Reshaping a nanobody against a putative Protochlamydia toxin

The surface this nanobody covers is a helical stretch and the loops beside it, where exposed hydrophobic side chains sit among charged ones. It belongs to a putative addiction module toxin from Protochlamydia, and the sequence used may be just one domain of that protein.

Target: MKRYKLKFDCDLKKILSKIPKYDGVLLRKRMTLLEEDPRPNGALKLKGQDNSYRIRCGKYRIIYEIKDNELIVLIIDVDSRKDVYKGL

Starting nanobody: QVQLVESGGGLVQPGGSLRLSCAASGSGFSKYGMGWYRQAPGEQRESVASMVDPREIYYADSVKGRFTISRDNAKNTVALQMNSLKPEDTAVYYCHAIRLTPRSADDYWGQGTQVTVSS

Predicted starting complex, target first:
């Protein structure tokens, strides 16, 4: 498999500072693994013309873009799942 | 697939102790990061204690020094020893297992066990 390079279009340090330490460790490990496989099981492609995806890690979602020609995974945002019972 | 079953919850007076246990079924237990989370009514589920491996143990600030996480890979169990319990520890406590590979992020939750700390 081709190896991608992880880059950030967000302030990851600020995002992780608001998250419990264990959750931040899991998020960082999940992001790093995207370098090896940017389209893991459970990755959902988002609507739009950009090549953006969303994956789960615990109670969080990671939103990212895959730039296949450049072999870049660009992390756009991390948010928490507020509604665990149903979607809006 | 892994299934998780919590036990050991109940009603206890402030200052008391409880020991929660989580039994895991399925193969590969030693490869999972294990954690305990809790949720009080109207609040978000929060991480309480977690263990990725023996050197990566994390606690919420609110429970440090009072709670201890441990695991027994031979018995496929993870436990949470809760000492010096306070009313603010009242919540449903959930066991969580997660395995991260390049291909997948498999995570599983137990059904939860109620802990009530009340005078």
């Amino acid at each position: 498999m081709k190896r991608y390079k992880l880059k950030f279009d967000c302030d990851l340090k600020k995002i992780l500072s608001k998250i419990p330490k264990y959750d931040g460790v899991l998020l960082r490990k999940r992001m790093t693994l995207l370098e090896e496989d940017p389209r893991p099981n459970g990755a959902l492609k988002l609507k739009g013309q950009d090549n953006s995806y969303r994956i789960r890690c615990g109670k969080y979602r990671i939103i990212y873009e895959i730039k296949d020609n450049e072999l870049i995974v660009l992390i756009i945002d991390v948010d928490s799942r507020k509604d665990v019972y149903k979607g809006l | 697939q892994v299934q998780l079953v919590e036990s050991g919850g109940g009603l206890v007076q402030p200052g008391g102790s409880l020991r929660l246990s989580c039994a895991a079924s399925g193969s590969g237990f030693s490869k999972y990061g294990m954690g305990w989370y809790r949720q009080a009514p109207g609040e978000q589920r929060e991480s309480v204690a977690s263990m990725v491996d023996p050197r990566e143990i994390y606690y919420a600030d609110s429970v440090k020094g009072r709670f201890t996480i441990s695991r027994d890979n031979a018995k496929n169990t993870v436990a949470l020893q809760m000492n010096s319990l306070k009313p603010e520890d009242t919540a449903v406590y959930y066991c969580h297992a997660i395995r991260l590979t390049p291909r997948s992020a498999d995570d599983y939750w137990g059904q939860g066990t109620q802990v009530t700390v009340s005078s």

Residues are numbered sequentially along each chain, with no antibody numbering scheme. Every structure and verdict here comes from computation, and no affinity has been measured.

In the starting model, the binder's CDR2 loop rests on the helical stretch around target Tyr22. CDR3 runs past target Leu26, Lys29, Arg30 and Leu33 to a loop carrying Asp37 and Asn41, while framework residues reach target Asp23 and Lys59. Each design makes one or two swaps in the baseline, the best sequence so far, and is compared with it.

Design 1. Pro102Met replaces a CDR3 proline that lies against target Leu33 and Glu36. The swap is predicted to weaken binding, and the starting sequence remains the baseline. The model cannot place this variant with confidence, so there are no new contacts to interpret. Methionine is hydrophobic but flexible, and probably cannot hold the loop in shape as proline's ring does.

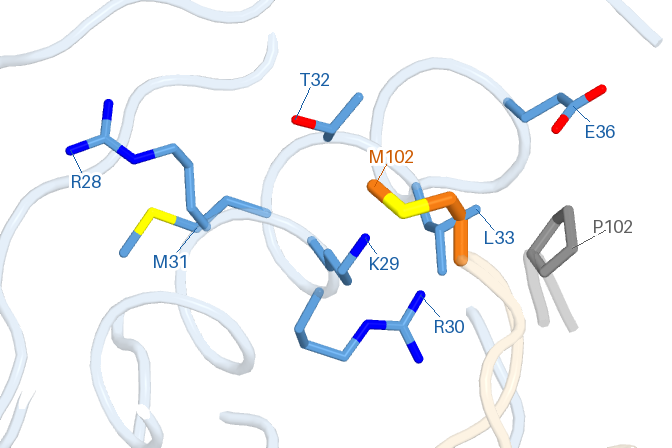
Pro102Met overlaid on the baseline pose near target Leu33 and Glu36, with the old side chain gray, the new one orange and target residues blue. Only one of the repeated predictions is pictured each time, with dashes for its possible hydrogen bonds; the description keeps to bonds found in a majority of the models.

Design 2. Asp107Glu lengthens an acidic CDR3 side chain that forms a salt bridge with target Arg56. The result is a far better predicted binder and becomes the baseline. Yet Glu107 gives up the salt bridge and only grazes target Gly58, while binder Lys64 ends up near the like charge of target Lys21. These contacts do not explain the gain.

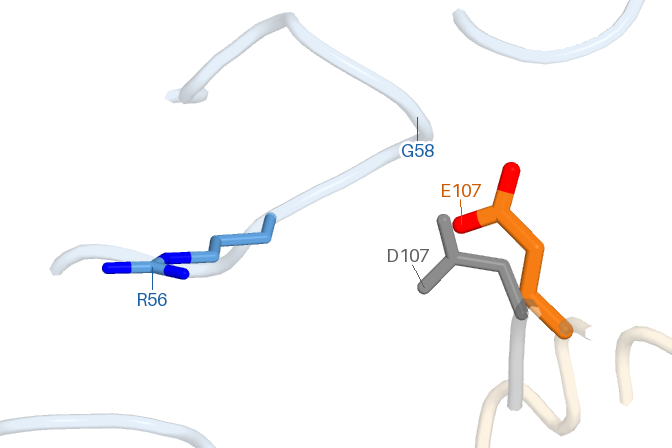
Asp107Glu with target Arg56 and Gly58.

Design 3. Gly33Thr in CDR1 comes with Ser50Tyr in CDR2. Both sit by target Tyr22, which the glycine skims and the serine presses against. Together they are predicted to weaken binding, and neither is kept. Both new side chains meet Tyr22, and CDR3 picks up contacts with target Lys29 and Arg30. However, binder Tyr37 leaves Tyr22, binder Gln44 loses its hydrogen bond to target Lys59, and binder Glu56 loses its salt bridge to Lys29. The added bulk may shift how the nanobody sits.

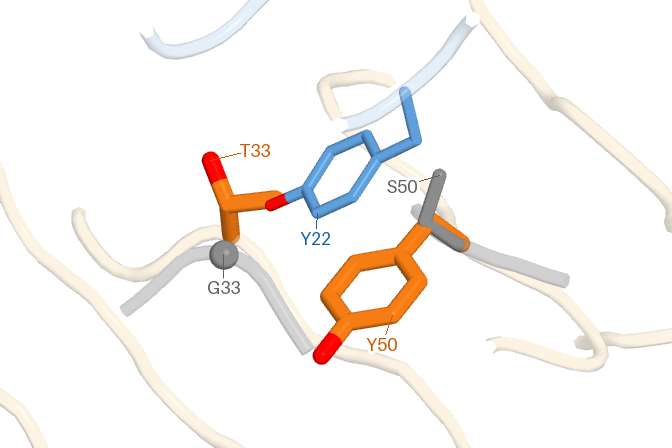
Gly33Thr and Ser50Tyr around target Tyr22.

Design 4. Ser50Tyr now appears alone, replacing the small side chain against target Tyr22 with an aromatic ring. This is also a poorer predicted binder. Tyr50 still contacts Tyr22, and binder Leu100 settles against target Lys29 and Arg30, so the contacts offer no clear cause. The swap is unfavorable even without Thr33, perhaps because serine already fits the available space.

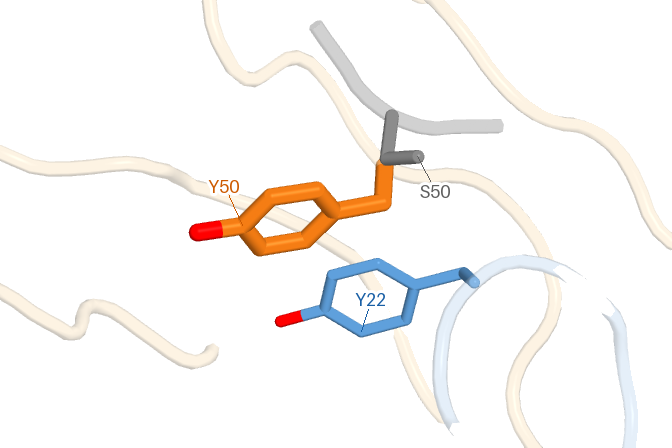
Ser50Tyr beside target Tyr22.

Design 5. Arg103Gln and Ser104Arg move a positive charge one step along CDR3. Arg103 forms a salt bridge with target Asp37 and lies against target Asn41, hydrogen bonding with it, including backbone to backbone. Ser104 only brushes Asn41. The pair is predicted to weaken binding sharply and is dropped. Gln103 retains just the backbone link, and Arg104 makes glancing contact with target Arg30, Pro40 and Asn41. The relocated charge does not recover the salt bridge and may be repelled by Arg30.

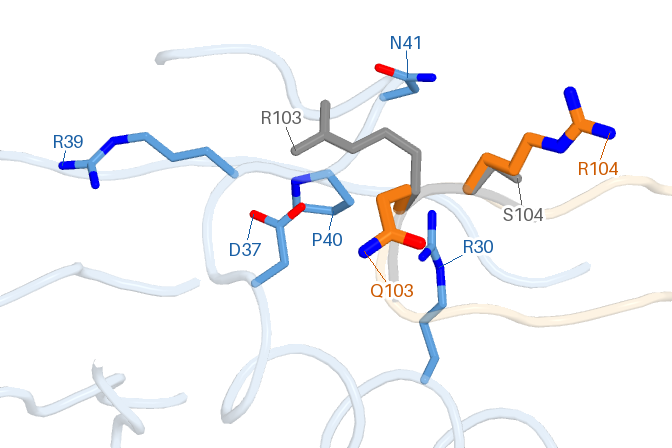
Arg103Gln and Ser104Arg with target Arg30, Asp37, Pro40 and Asn41.

Design 6. Arg103Gln by itself neutralizes the side chain that pairs with target Asp37 and rests on Asn41. It yields a poorer predicted binder, though the drop is smaller than in design 5. Gln103 still hydrogen bonds with Asn41, and the backbone at binder Thr101 and Pro102 gains bonds to target Arg30. These apparently cannot compensate for the missing salt bridge and packing. The comparison also suggests that Arg104 added a penalty of its own in design 5.

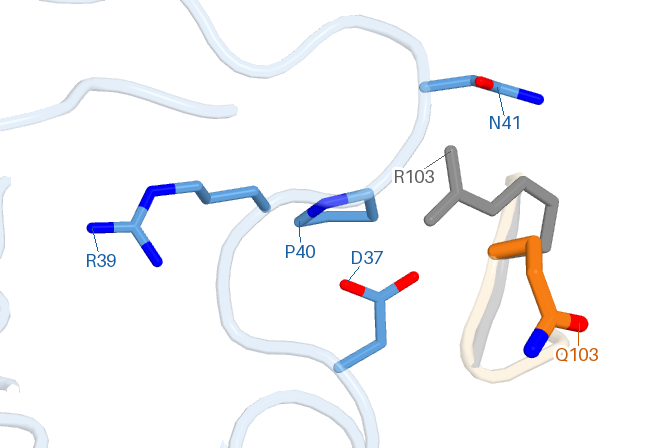
Arg103Gln facing the target loop from Asp37 to Asn41.

Design 7. Ser104Lys puts a long, positive side chain where serine lightly touches target Asn41. The change is predicted to weaken binding, so the serine stays. Lys104 only skims target Arg30 and Asn41. As with arginine here, the likely trouble is a positive charge placed near another without an acidic partner.

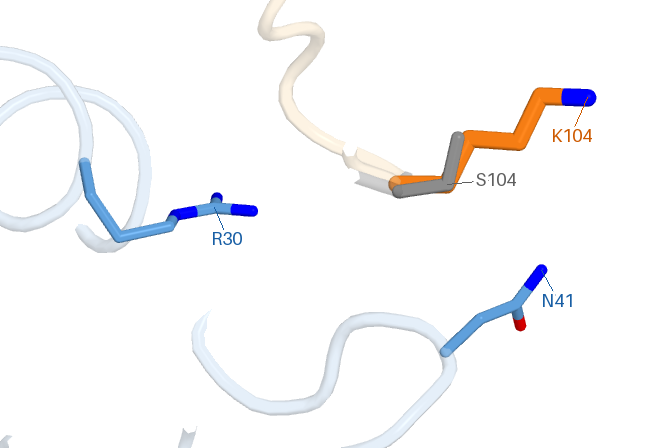
Ser104Lys near target Arg30 and Asn41.

Design 8. Tyr58Trp enlarges a CDR2 ring that rests on target Tyr22 and Val25. The variant is a much poorer predicted binder, with no reliable pose, and is set aside. Both residues are aromatic, but tryptophan's fused rings are wider and lack tyrosine's hydroxyl group. The spot may require tyrosine's particular shape.

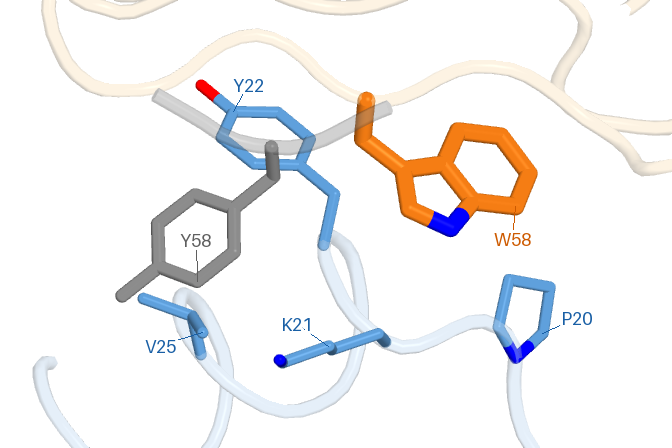
Tyr58Trp with target Lys21, Tyr22 and Val25.

Design 9. Leu100Gln makes a CDR3 position polar. In the baseline, the leucine sits only loosely among target Leu26, Lys29, Arg30 and Leu33. This swap is predicted to strengthen binding greatly and is carried forward. Gln100 hydrogen bonds to the backbone of Leu26 and nestles against Leu26 and Lys29, while the backbone at binder Thr101 and Ser104 bonds to Arg30. Elsewhere, the hydrogen bond from binder Tyr37 to target Asp23 and the Glu56 salt bridge disappear, as does the close approach of binder Lys64 to target Lys21. Glutamine probably suits this spot because its carbon chain can pack while its amide fixes it to the helix.

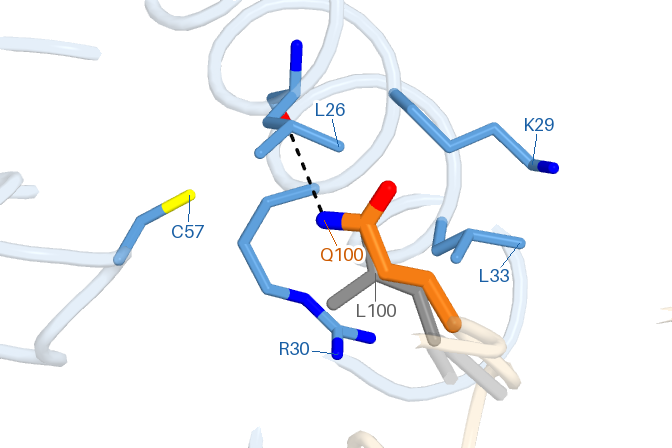
Leu100Gln among target Leu26, Lys29, Arg30 and Leu33.

Design 10. Thr101Val exchanges a hydroxyl for a methyl group at a CDR3 residue whose backbone hydrogen bonds to target Arg30. It is predicted to weaken binding severely and is discarded. No trustworthy pose emerges. Valine has nearly the same shape and could offer the same backbone bond, so the hydroxyl may help organize the loop or favor exposure to water.

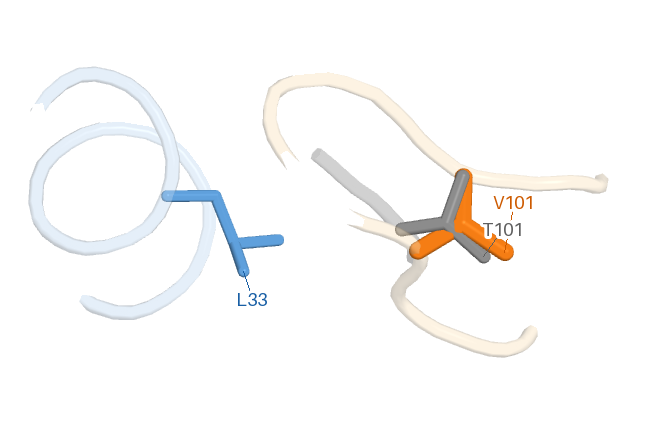
Thr101Val overlaid on the baseline pose near target Leu33.

Design 11. Arg103Tyr replaces the arginine that now bonds to the backbone of target Arg39, as well as engaging Asp37 and Asn41. The predicted binder is far poorer, and arginine is retained. The model finds no convincing placement for the variant. Like glutamine, tyrosine cannot form the salt bridge, and its rigid ring may also fit badly along this loop.

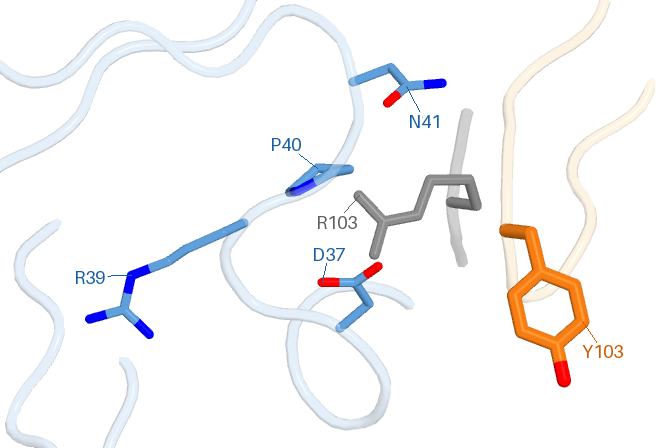
Arg103Tyr overlaid on the baseline pose with target Asp37, Arg39 and Asn41.

Design 12. Pro102Trp puts a large aromatic group in place of the proline, which lies on target Leu33 and Glu36 and has a backbone hydrogen bond to Arg30. Binding is predicted to weaken greatly, leaving the baseline as it is. The pose is again uncertain. Since methionine also falls short here, proline's compact shape and backbone constraint seem to matter more than extra hydrophobic area.

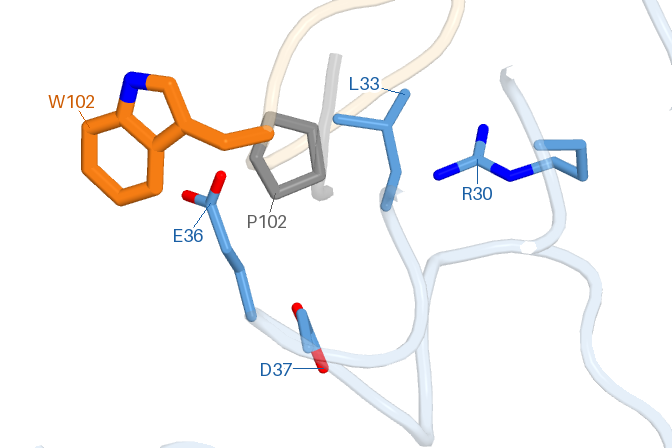
Pro102Trp overlaid on the baseline pose with target Arg30, Leu33 and Glu36.

Design 13. Gly33His is combined with Ser104Lys. The glycine hardly reaches target Tyr22, while the serine's backbone now hydrogen bonds to target Arg30. The combination is a poorer predicted binder and goes no further. His33 only brushes Tyr22 and Leu26, and Lys104 loses the backbone bond, just grazing Arg30 and Asn41. Design 7 makes the lysine a plausible cause, but the histidine's own effect is unknown.

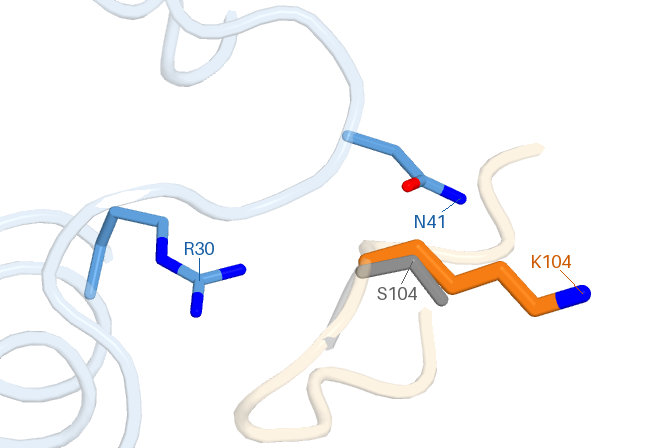
Ser104Lys, one of this design's two swaps, near target Arg30 and Asn41.

Design 14. Gly33Trp in CDR1 comes with Ala105Thr in CDR3. The glycine has only slight contact with target Tyr22, as does the alanine with target Arg30. These swaps are predicted to strengthen binding, and both enter the baseline. Trp33 spreads across target Tyr22, Val25, Leu26 and Lys29, while Thr105 hydrogen bonds to Arg30. Binder Val52 no longer rests on Tyr22, nor Gln100 on Leu26. Covering the helix's hydrophobic face and giving Arg30 another partner could both help, but neither swap is tested alone.

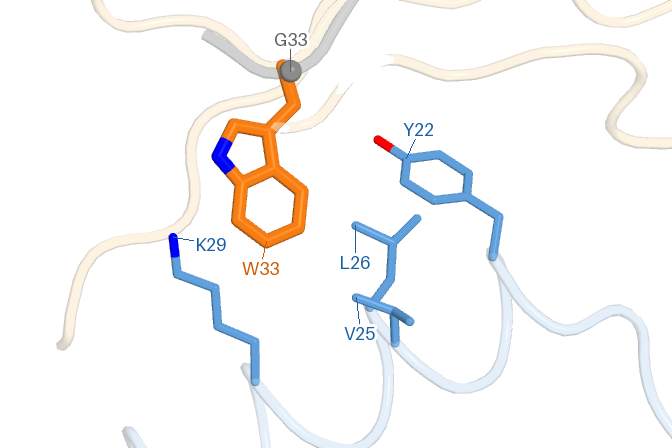
Gly33Trp, one of this design's two swaps, with target Tyr22, Val25, Leu26 and Lys29.

Design 15. Ile98Leu and Pro102Gly both alter CDR3. The isoleucine sits against target Leu26, and the proline contacts target Arg30, Leu33 and Glu36. This design is a far poorer predicted binder and is not kept. Its placement is too uncertain to reveal contacts. Glycine would loosen the loop, consistent with the other proline replacements, although leucine's different branching could also contribute.

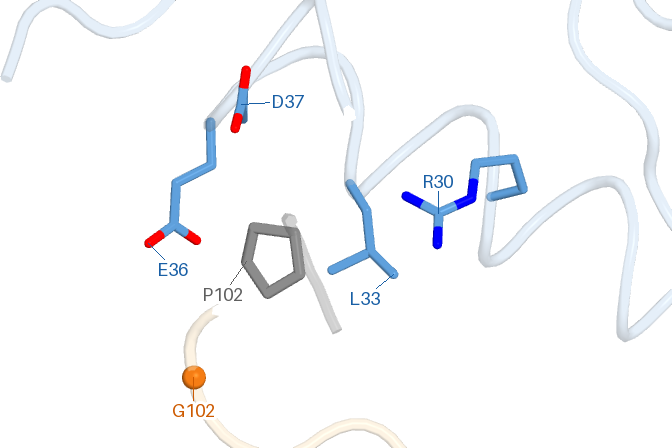
Pro102Gly, one of this design's two swaps, overlaid on the baseline pose near target Arg30, Leu33 and Glu36.

Design 16. Pro102Trp and Arg103Met replace the neighbors that span target Arg30, Leu33 and Glu36 and the loop from Asp37 to Asn41. The pair is predicted to weaken binding drastically, so the baseline stands. There is no dependable pose. Pro102Trp is already strongly unfavorable alone, and methionine removes the charge that pairs with Asp37, though its share of the loss cannot be separated.

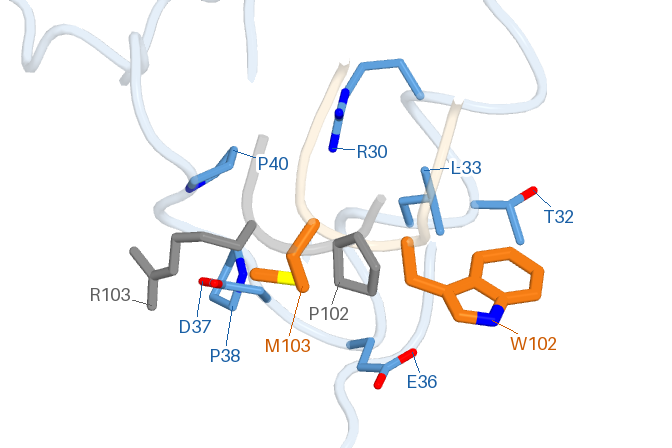
Pro102Trp and Arg103Met overlaid on the baseline pose with target Arg30, Leu33, Glu36 and Asp37.

The best sequence overall is design 14, which carries Gly33Trp, Leu100Gln, Ala105Thr and Asp107Glu. It is a far better predicted binder than the starting nanobody, and its interface is modelled with confidence.

Final nanobody: QVQLVESGGGLVQPGGSLRLSCAASGSGFSKYWMGWYRQAPGEQRESVASMVDPREIYYADSVKGRFTISRDNAKNTVALQMNSLKPEDTAVYYCHAIRQTPRSTDEYWGQGTQVTVSS

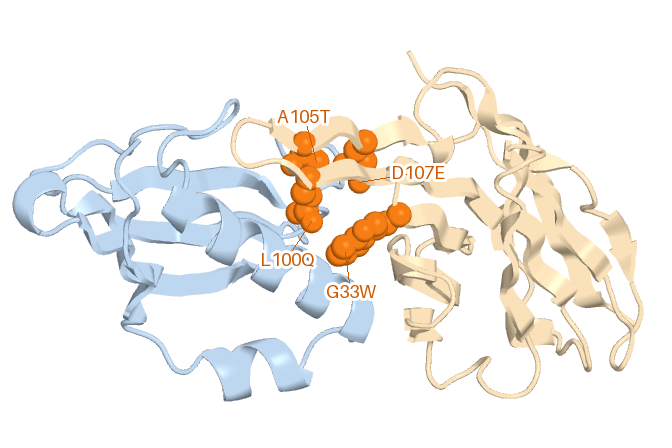
The final complex, with the target pale blue, the binder pale orange and side chains that differ from the start as orange spheres.

Over the target's Tyr22, Val25 and Leu26, the predictions favor fitted hydrophobic cover. Binder Trp33, Tyr58 and Ile98 supply it, with a small serine at position 50, although the support for Trp33 is shared with Thr105. Extra bulk at positions 50 and 58 is disfavored.

Farther along, the predictions favor polar partners in CDR3. Gln100 bonds to the target's Leu26 backbone, and target Arg30 is held by Thr105 and the backbone at Thr101, Pro102 and Ser104. They favor keeping threonine at 101, proline at 102 against target Leu33 and Glu36, and arginine at 103 to engage target Asp37 and its loop. Glutamate is preferred to aspartate at 107, for reasons the contacts leave open. The changes they most consistently advise against are replacing that proline, removing the charge at 103, and putting a long positive side chain at 104, beside the target's Arg30.